# Substitutions in a nanobody against staphylococcal TRAP

The nanobody (VHH) covered a mixed surface on the Staphylococcus signal transduction protein TRAP: a strand with an accessible backbone, a patch of nonpolar side chains, and neighboring glutamates on helical segments. None of these nanobodies was made or assayed, so all structures and outcomes are predictions.

Target sequence: MKFYITYGTYGYLNQIQLNNENHDLLIFSGNDQSVMIEETNGETIFQQPKKFRVLTRLGSISSDDFHTLISIPTTEDHKYQLEKKLENYLPHSEEYDGFNTYRLLKPLQSNIYKVLLGFSSRKAYEDYKKSSAFREHFSKEAVRPLAGSSSAHASYLEQFFYPISKED

Starting nanobody: QVQLVESGGGLVRPGGSLRLSCAASGSGIIVLSMGWYRQAPGKQRELVARITKEGSTKYADSVKGRFTISRDNAKNAVYLQMNSLKPEDTAVYYCNAIIRYEIIDQYWGQGTQVTVSS

Backbone model:
Amino acid sequence: MKFYITYGTYGYLNQIQLNNENHDLLIFSGNDQSVMIEETNGETIFQQPKKFRVLTRLGSISSDDFHTLISIPTTEDHKYQLEKKLENYLPHSEEYDGFNTYRLLKPLQSNIYKVLLGFSSRKAYEDYKKSSAFREHFSKEAVRPLAGSSSAHASYLEQFFYPISKED
Amino acid sequence: QVQLVESGGGLVRPGGSLRLSCAASGSGIIVLSMGWYRQAPGKQRELVARITKEGSTKYADSVKGRFTISRDNAKNAVYLQMNSLKPEDTAVYYCNAIIRYEIIDQYWGQGTQVTVSS
């Protein structure tokens, strides 16, 4: 199972989606650009995607949900340790209202792991972010020992994926 | 390929008992967690009970003291003993498993109907 991410204008991504209805393509609104994702065992139709191997898959990804994509940087020396730390934790999503989606994504092209979390609302995400589970497993501080240099650790970030507005 | 097979549903009078069973099958699988969810008409699917490979359990408040989940790791099977059944327990019950095969993924059974009525 592979996971692909590409960015662009909504109009560009929407044309790709409409022309490839046999692919499971989801579009979201990001900070500066729209984002499209594809999760597949087959070949991607994206030209120059960000490429990942799915290590853990819980729940379905819905275009109606709020998502956060957490970038967790590491080094070649710490890559295995980080991967095992993340892989050994299974989120208990049923304990958190509106926590619907979890993906652990191994990079194929870099040393930046991704965690995708999906929620029914931004509020549900904010409530989860306050939990000890988030702090212990996904926070910047929790992963700091495996980031390597201070400059690599500064590459930790969260990107927000919002549902596309239906009024447009 | 991974399959979940559920059994044990049916019709029962209030105060009665049922036992649900679910077994996971597939070559080279490791079953990390198994549980039961239920969905009544017009309601969202909800957790009933879950048990980990290590034996830790979690129950919905509405079933505590009446339902017991247990696991047979050698058979990759989970069981739900449902006692003191109430009309409010009427739902389709779904087996769910978190399984490492090639990746860690979630699998659902087809569902079994439990009906509690006089």

Residues are numbered sequentially along each chain, not by an antibody scheme.

In the starting model, CDR3 ran along the target strand from Val54 to Leu58, with nanobody Ile104 pairing backbone to backbone with it. Leu32 of CDR1 rested on target Leu90, while framework Leu47 and CDR2 Lys58 lay against target Glu94 and Glu95, respectively. Each mutant was built on and compared with the baseline, meaning the best design up to that point.

## 1. Leu32Val

Leu32Val, in CDR1, scored below the starting design and was dropped. Leucine had reached target Leu90, whereas the mutant could not be placed reliably on the target. Valine is also nonpolar, but it is shorter and branches closer to the backbone, so it may have lacked the reach for this contact.

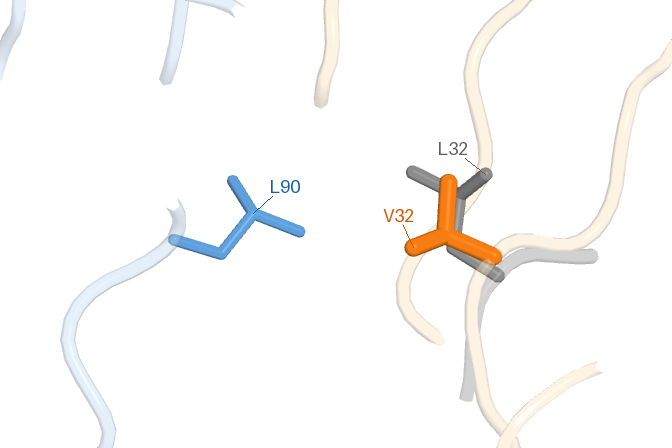
Leu32Val beside target Leu90, with the old side chain in gray, the new one in orange and the target in blue. Dashes in these pictures mark polar contacts in a single prediction; the text counts only contacts that most of the models share.

## 2. Ile98Met

Ile98Met, in CDR3, was strongly disfavored by the calculation. The isoleucine had sat against target Leu58, and no dependable binding geometry emerged with methionine. Since both are hydrophobic, the result suggested that shape mattered: a compact, branched side chain may have fitted better than a long, flexible one. Ile98 stayed.

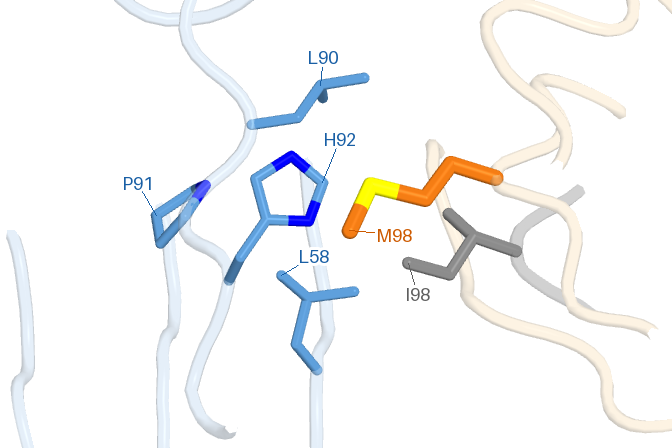
Ile98Met with target Leu58, Leu90, Pro91 and His92.

## 3. Leu32Tyr + Ile104Tyr

Leu32Tyr + Ile104Tyr was predicted to impair binding and was not kept. Both original side chains had touched target Leu90, one from CDR1 and the other from CDR3, and Ile104 also met target Thr56. Bulky phenol rings may have crowded this shared patch, but the mutant's placement was uncertain and neither substitution could be singled out.

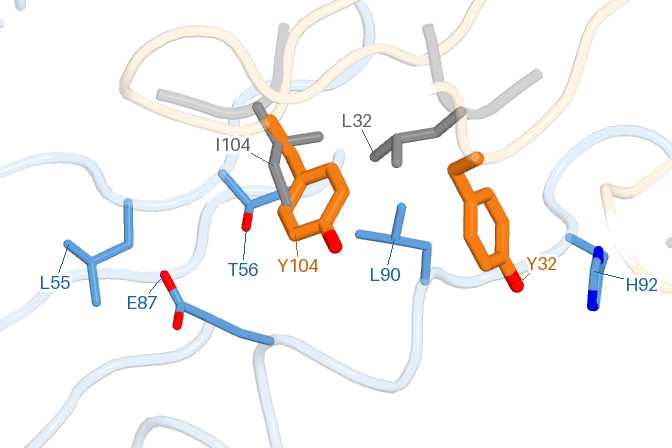
Leu32Tyr + Ile104Tyr with target Leu55, Thr56, Glu87, Leu90 and His92.

## 4. Ile104Ser

With Ile104Ser the modelled interface deteriorated sharply, and the baseline stood. Ile104 had hydrogen-bonded through its backbone to target Leu55 and Arg57 while its side chain covered Thr56 and Leu90. The mutant yielded no trustworthy complex. Serine can make the same backbone bonds in principle, so the likely cost was losing the nonpolar bulk that supported them.

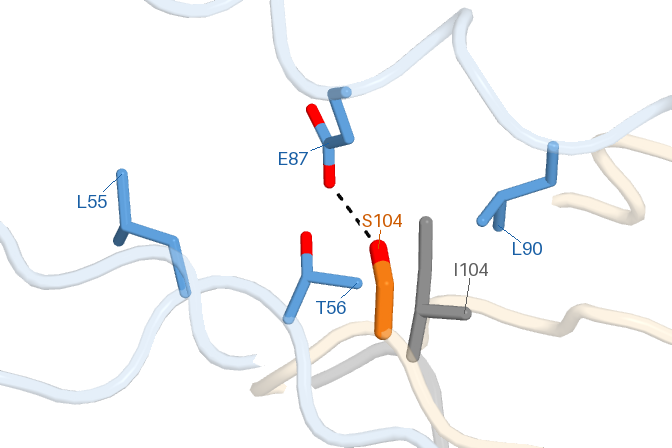
Ile104Ser with target Leu55, Thr56, Glu87 and Leu90.

## 5. Ile104Ala

Ile104Ala scored far below the baseline and was discarded. Its position on the target was again unresolved. Alanine has no hydroxyl, so serine's polarity was unlikely to be the whole explanation. Both small residues give up the bulk that had met target Thr56 and Leu90, and both favor an extended strand less than isoleucine does.

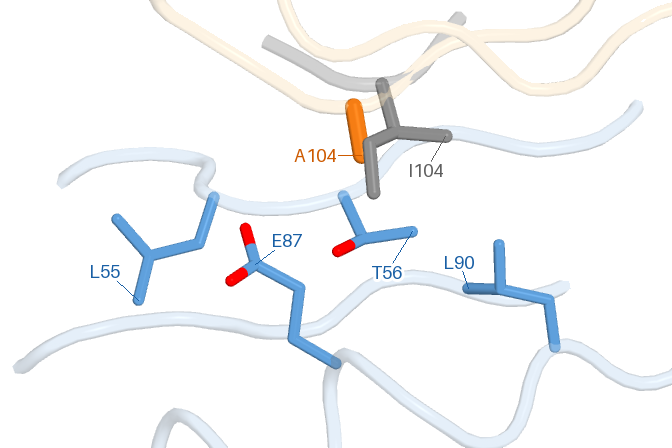
Ile104Ala with target Leu55, Thr56, Glu87 and Leu90.

## 6. Arg100Tyr + Gln106His

The calculation heavily disfavored Arg100Tyr + Gln106His, and neither CDR3 change was retained. Arg100 had formed a salt bridge with target Glu87, and Gln106 a hydrogen bond to the backbone of target Gly59. Tyrosine removed the charge, and histidine's rigid ring may not have reproduced the amide's reach. Without a reliable complex, either or both could have been responsible.

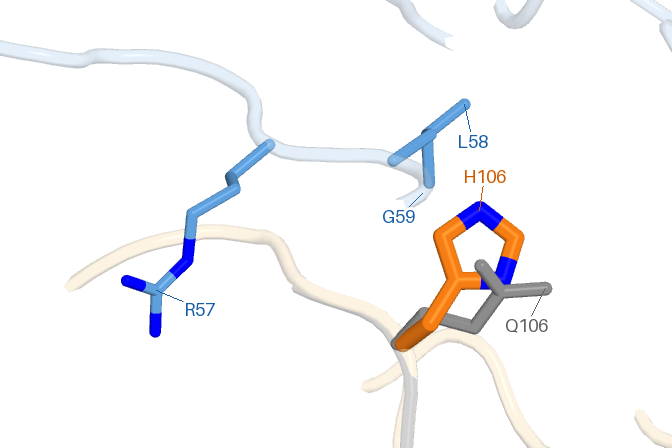
Gln106His, with the mutant laid onto the earlier design's pose, beside target Arg57, Leu58 and Gly59.

## 7. Arg50Ser + Ile104Ala

Arg50Ser + Ile104Ala was predicted to impair binding severely and was set aside. Arg50, in CDR2, had only grazed target Glu94, while Ile104 lay at the center of the strand pairing. No convincing arrangement was found for the mutant. Ile104Ala alone had already produced a large loss, so this result said little about serine at position 50.

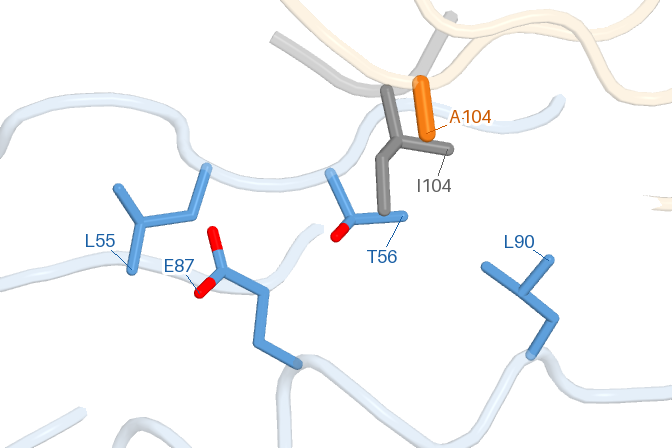
Ile104Ala from the double mutant, with target Leu55, Thr56, Glu87 and Leu90.

## 8. Arg50Thr + Asp105Arg

Arg50Thr + Asp105Arg scored far below the starting design, which remained the baseline. Asp105 of CDR3 had lain against target Arg57 in a salt bridge, and the mutant had no well-defined placement. Setting one arginine opposite another plausibly turned attraction into repulsion, although that effect could not be separated from shortening nanobody Arg50 near target Glu94.

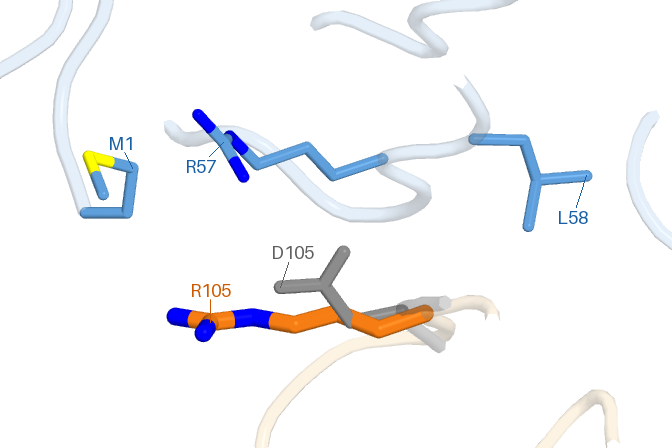
Asp105Arg with target Met1, Arg57 and Leu58.

## 9. Ser33Glu

With Ser33Glu the modelled interface improved, and this mutant became the baseline. The CDR1 serine had made no consistent contact, whereas the longer glutamate lay against target Leu90 and His92 and hydrogen-bonded to the histidine.

Other nanobody residues changed their contacts too. Arg50 gained salt bridges with target Glu94 and Glu95, and Ile98 reached target Leu90, while Lys58 lost touch with target Glu95. The benefit may therefore have come partly from a better seating of the surrounding residues.

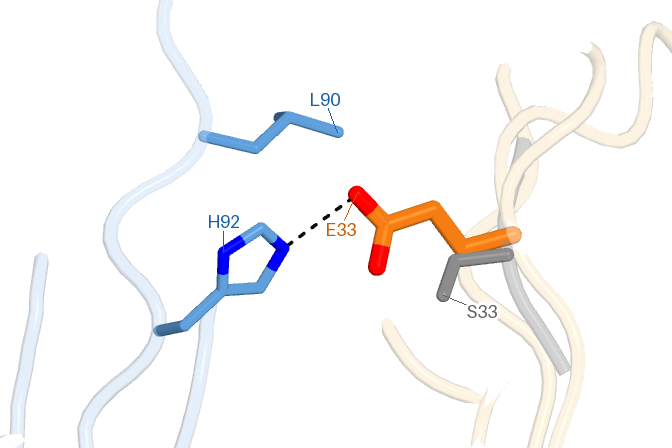
Ser33Glu with target Leu90 and His92.

## 10. Leu32Val + Ile98Val

Leu32Val + Ile98Val was strongly disfavored against the Glu33 baseline and was dropped. Val32 only brushed target Leu90, where leucine had made firm contact, but Val98 still met target Leu58 and Leu90. Trimming both side chains probably loosened this hydrophobic cluster. Leu32Val had been unfavorable alone on the earlier baseline, though the contacts did not fully explain so large a loss here.

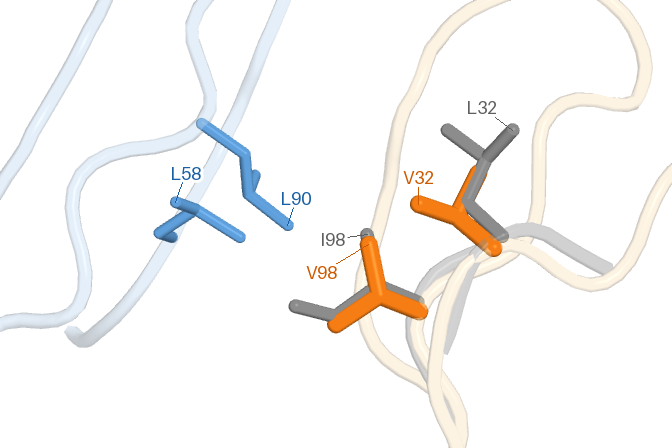
Leu32Val + Ile98Val with target Leu58 and Leu90.

## 11. Arg50Leu

Arg50Leu scored far below the baseline, so the arginine was kept. With Glu33 present, nanobody Arg50 had leaned on and hydrogen-bonded to target His92, besides pairing with Glu94 and Glu95. Leucine offers neither a positive charge nor side-chain hydrogen bonds, a likely reason why the mutant found no clear position on this acidic surface.

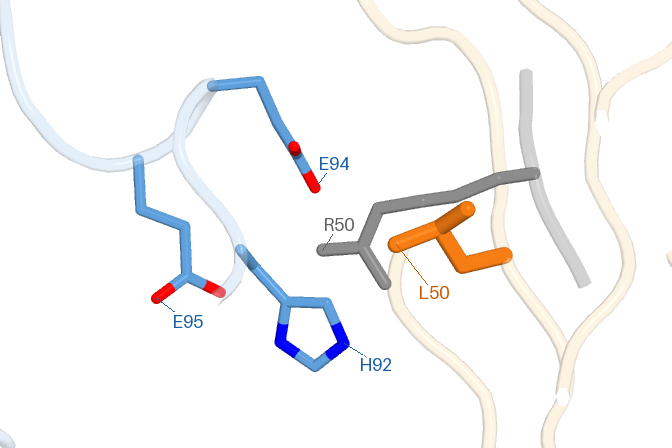
Arg50Leu with target His92, Glu94 and Glu95.

## 12. Arg50Trp + Arg100Tyr

Arg50Trp + Arg100Tyr made the modelled interface deteriorate greatly and was not carried forward. The complex could not be modelled with confidence. In this baseline, nanobody Arg100 had only a marginal contact with target Glu87, whereas Arg50 engaged target His92, Glu94 and Glu95. Swapping that charged network for a bulky, neutral indole was the likelier cause, although neither change was isolated.

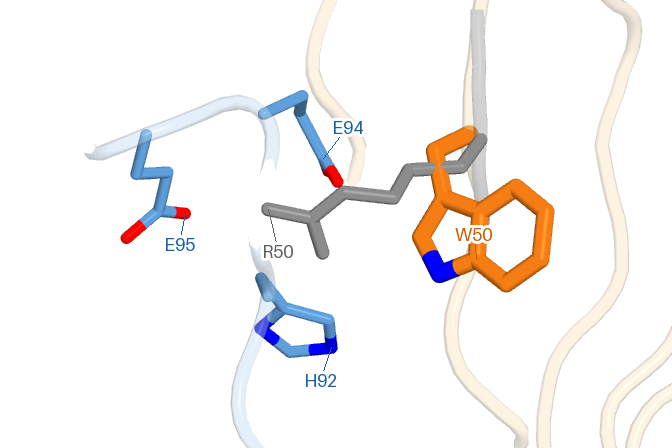
Arg50Trp, with the mutant superposed on the earlier design's pose, beside target His92, Glu94 and Glu95.

## 13. Lys53Ile + Ile103Met

Lys53Ile + Ile103Met was favored by the calculation, and both substitutions entered the baseline. In CDR3, Met103 preserved isoleucine's contacts with target Val54 and Leu55 and extended to Met1 and Arg57. A longer, flexible side chain may have spread more easily across this surface. Position 53, in CDR2, made no lasting contact as either residue, so the contacts pointed to Met103, but a contribution from Ile53 could not be excluded.

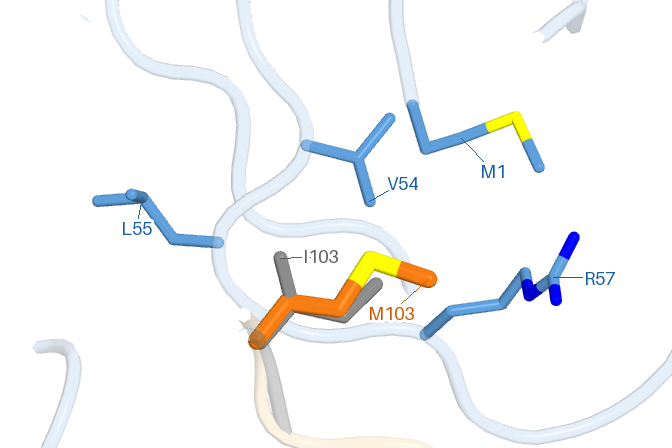
Ile103Met with target Met1, Val54, Leu55 and Arg57.

## 14. Gln106Met

Gln106Met was predicted to impair binding, and glutamine was retained. Methionine still rested on target Leu58, as glutamine had in this baseline, but the hydrogen bond to the backbone of target Gly59 disappeared. Because the side chains are similar in size, the comparison suggested that the amide contributed something that nonpolar contact alone could not replace.

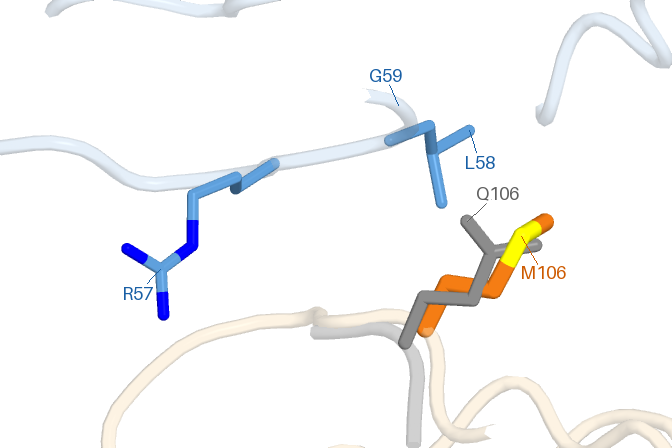
Gln106Met with target Arg57, Leu58 and Gly59.

## 15. Glu33His + Arg50Gln

Glu33His + Arg50Gln scored far below the baseline and was discarded. Both original residues had hydrogen-bonded to target His92, with Glu33 also touching target Leu90 and Arg50 bridging to target Glu94 and Glu95. The replacements were polar, yet gave no reliable binding mode. The network probably depended on charge and reach, though each substitution's share remained unknown.

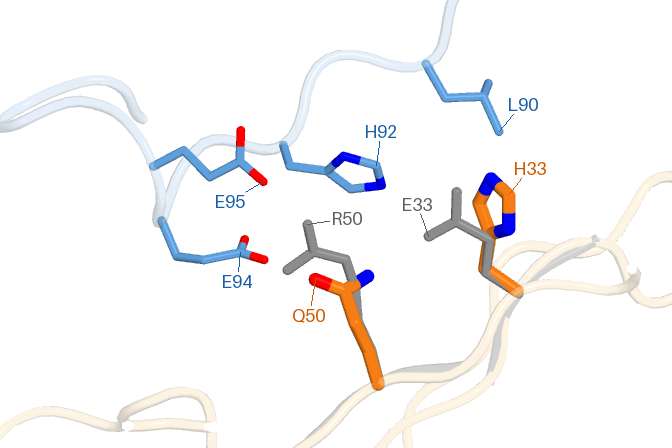
Glu33His + Arg50Gln, with the mutant laid onto the earlier design's pose, beside target Leu90, His92, Glu94 and Glu95.

## 16. Tyr101Gly

Tyr101Gly scored above the baseline and replaced it. Neither residue at this CDR3 position made a persistent contact with the target, so direct contacts did not explain the gain. Elsewhere, nanobody Lys58 acquired a salt bridge with target Glu95. Glycine permits backbone angles that other residues resist, and it may have eased the loop's turn and let the nanobody settle differently.

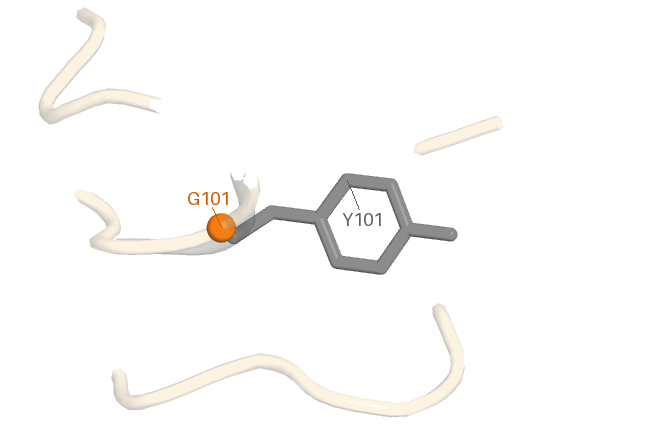
Tyr101Gly, with no target residue close enough to be drawn.

## 17. Glu33Ser + Gln106Val

Glu33Ser + Gln106Val was disfavored by the calculation, leaving the baseline unchanged. Returning to serine removed the contact with target Leu90 and the hydrogen bond to His92. Val106 still touched target Leu58 but could not bond to Gly59. Nanobody Tyr37 also lost its hydrogen bond to target Glu94, and Lys58 its salt bridge with target Glu95. The earlier single mutants at positions 33 and 106 suggested that both changes contributed.

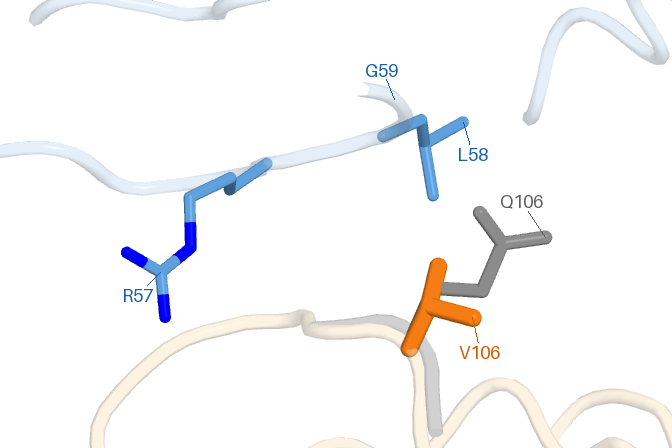
Gln106Val with target Arg57, Leu58 and Gly59.

## Final design

The best design was mutant 16, carrying Ser33Glu + Lys53Ile + Tyr101Gly + Ile103Met. It scored far above the starting nanobody, and its interface was predicted with confidence.

Final sequence: QVQLVESGGGLVRPGGSLRLSCAASGSGIIVLEMGWYRQAPGKQRELVARITIEGSTKYADSVKGRFTISRDNAKNAVYLQMNSLKPEDTAVYYCNAIIRGEMIDQYWGQGTQVTVSS

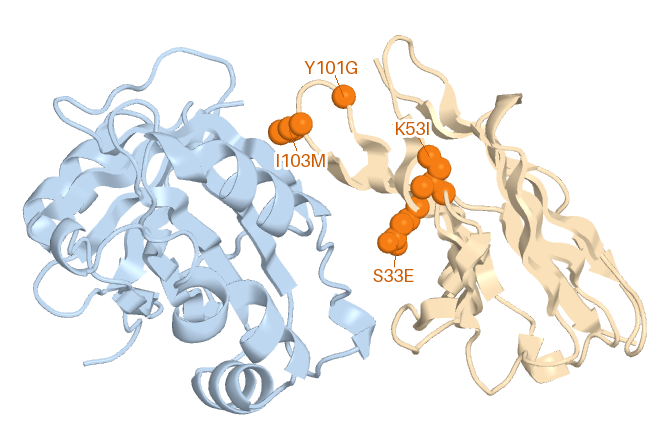
The whole final complex, with the target in pale blue, the nanobody in pale orange and the side chains that differ from the start as orange spheres.

## What this target wants from a binder

The predictions favored a CDR3 paired with the target backbone at Leu55 and Arg57 and supported by well-fitted aliphatic side chains. Nanobody Leu32, Ile98 and Ile104 gathered around target Leu90, and Met103 spread from the strand to target Met1. Polar groups completed this side, with an acid at nanobody position 105 facing target Arg57 and an amide at 106 reaching the Gly59 backbone.

Around target His92, Glu94 and Glu95, the calculation preferred long, charged side chains: nanobody Glu33 and Arg50 for the histidine, and Arg50 for the glutamates. Nanobody Tyr37, Leu47 and Lys58 also contacted this patch but were never varied. Glycine was favored over tyrosine at position 101 despite making no steady contact.

The predictions argued against shrinking nanobody Leu32 or Ile104, replacing Ile98 with methionine, making position 50 nonpolar, or removing the Gln106 amide. Tyrosines at 32, 100 and 104 and arginine at 105 also appeared only in disfavored mutants, though always alongside another substitution.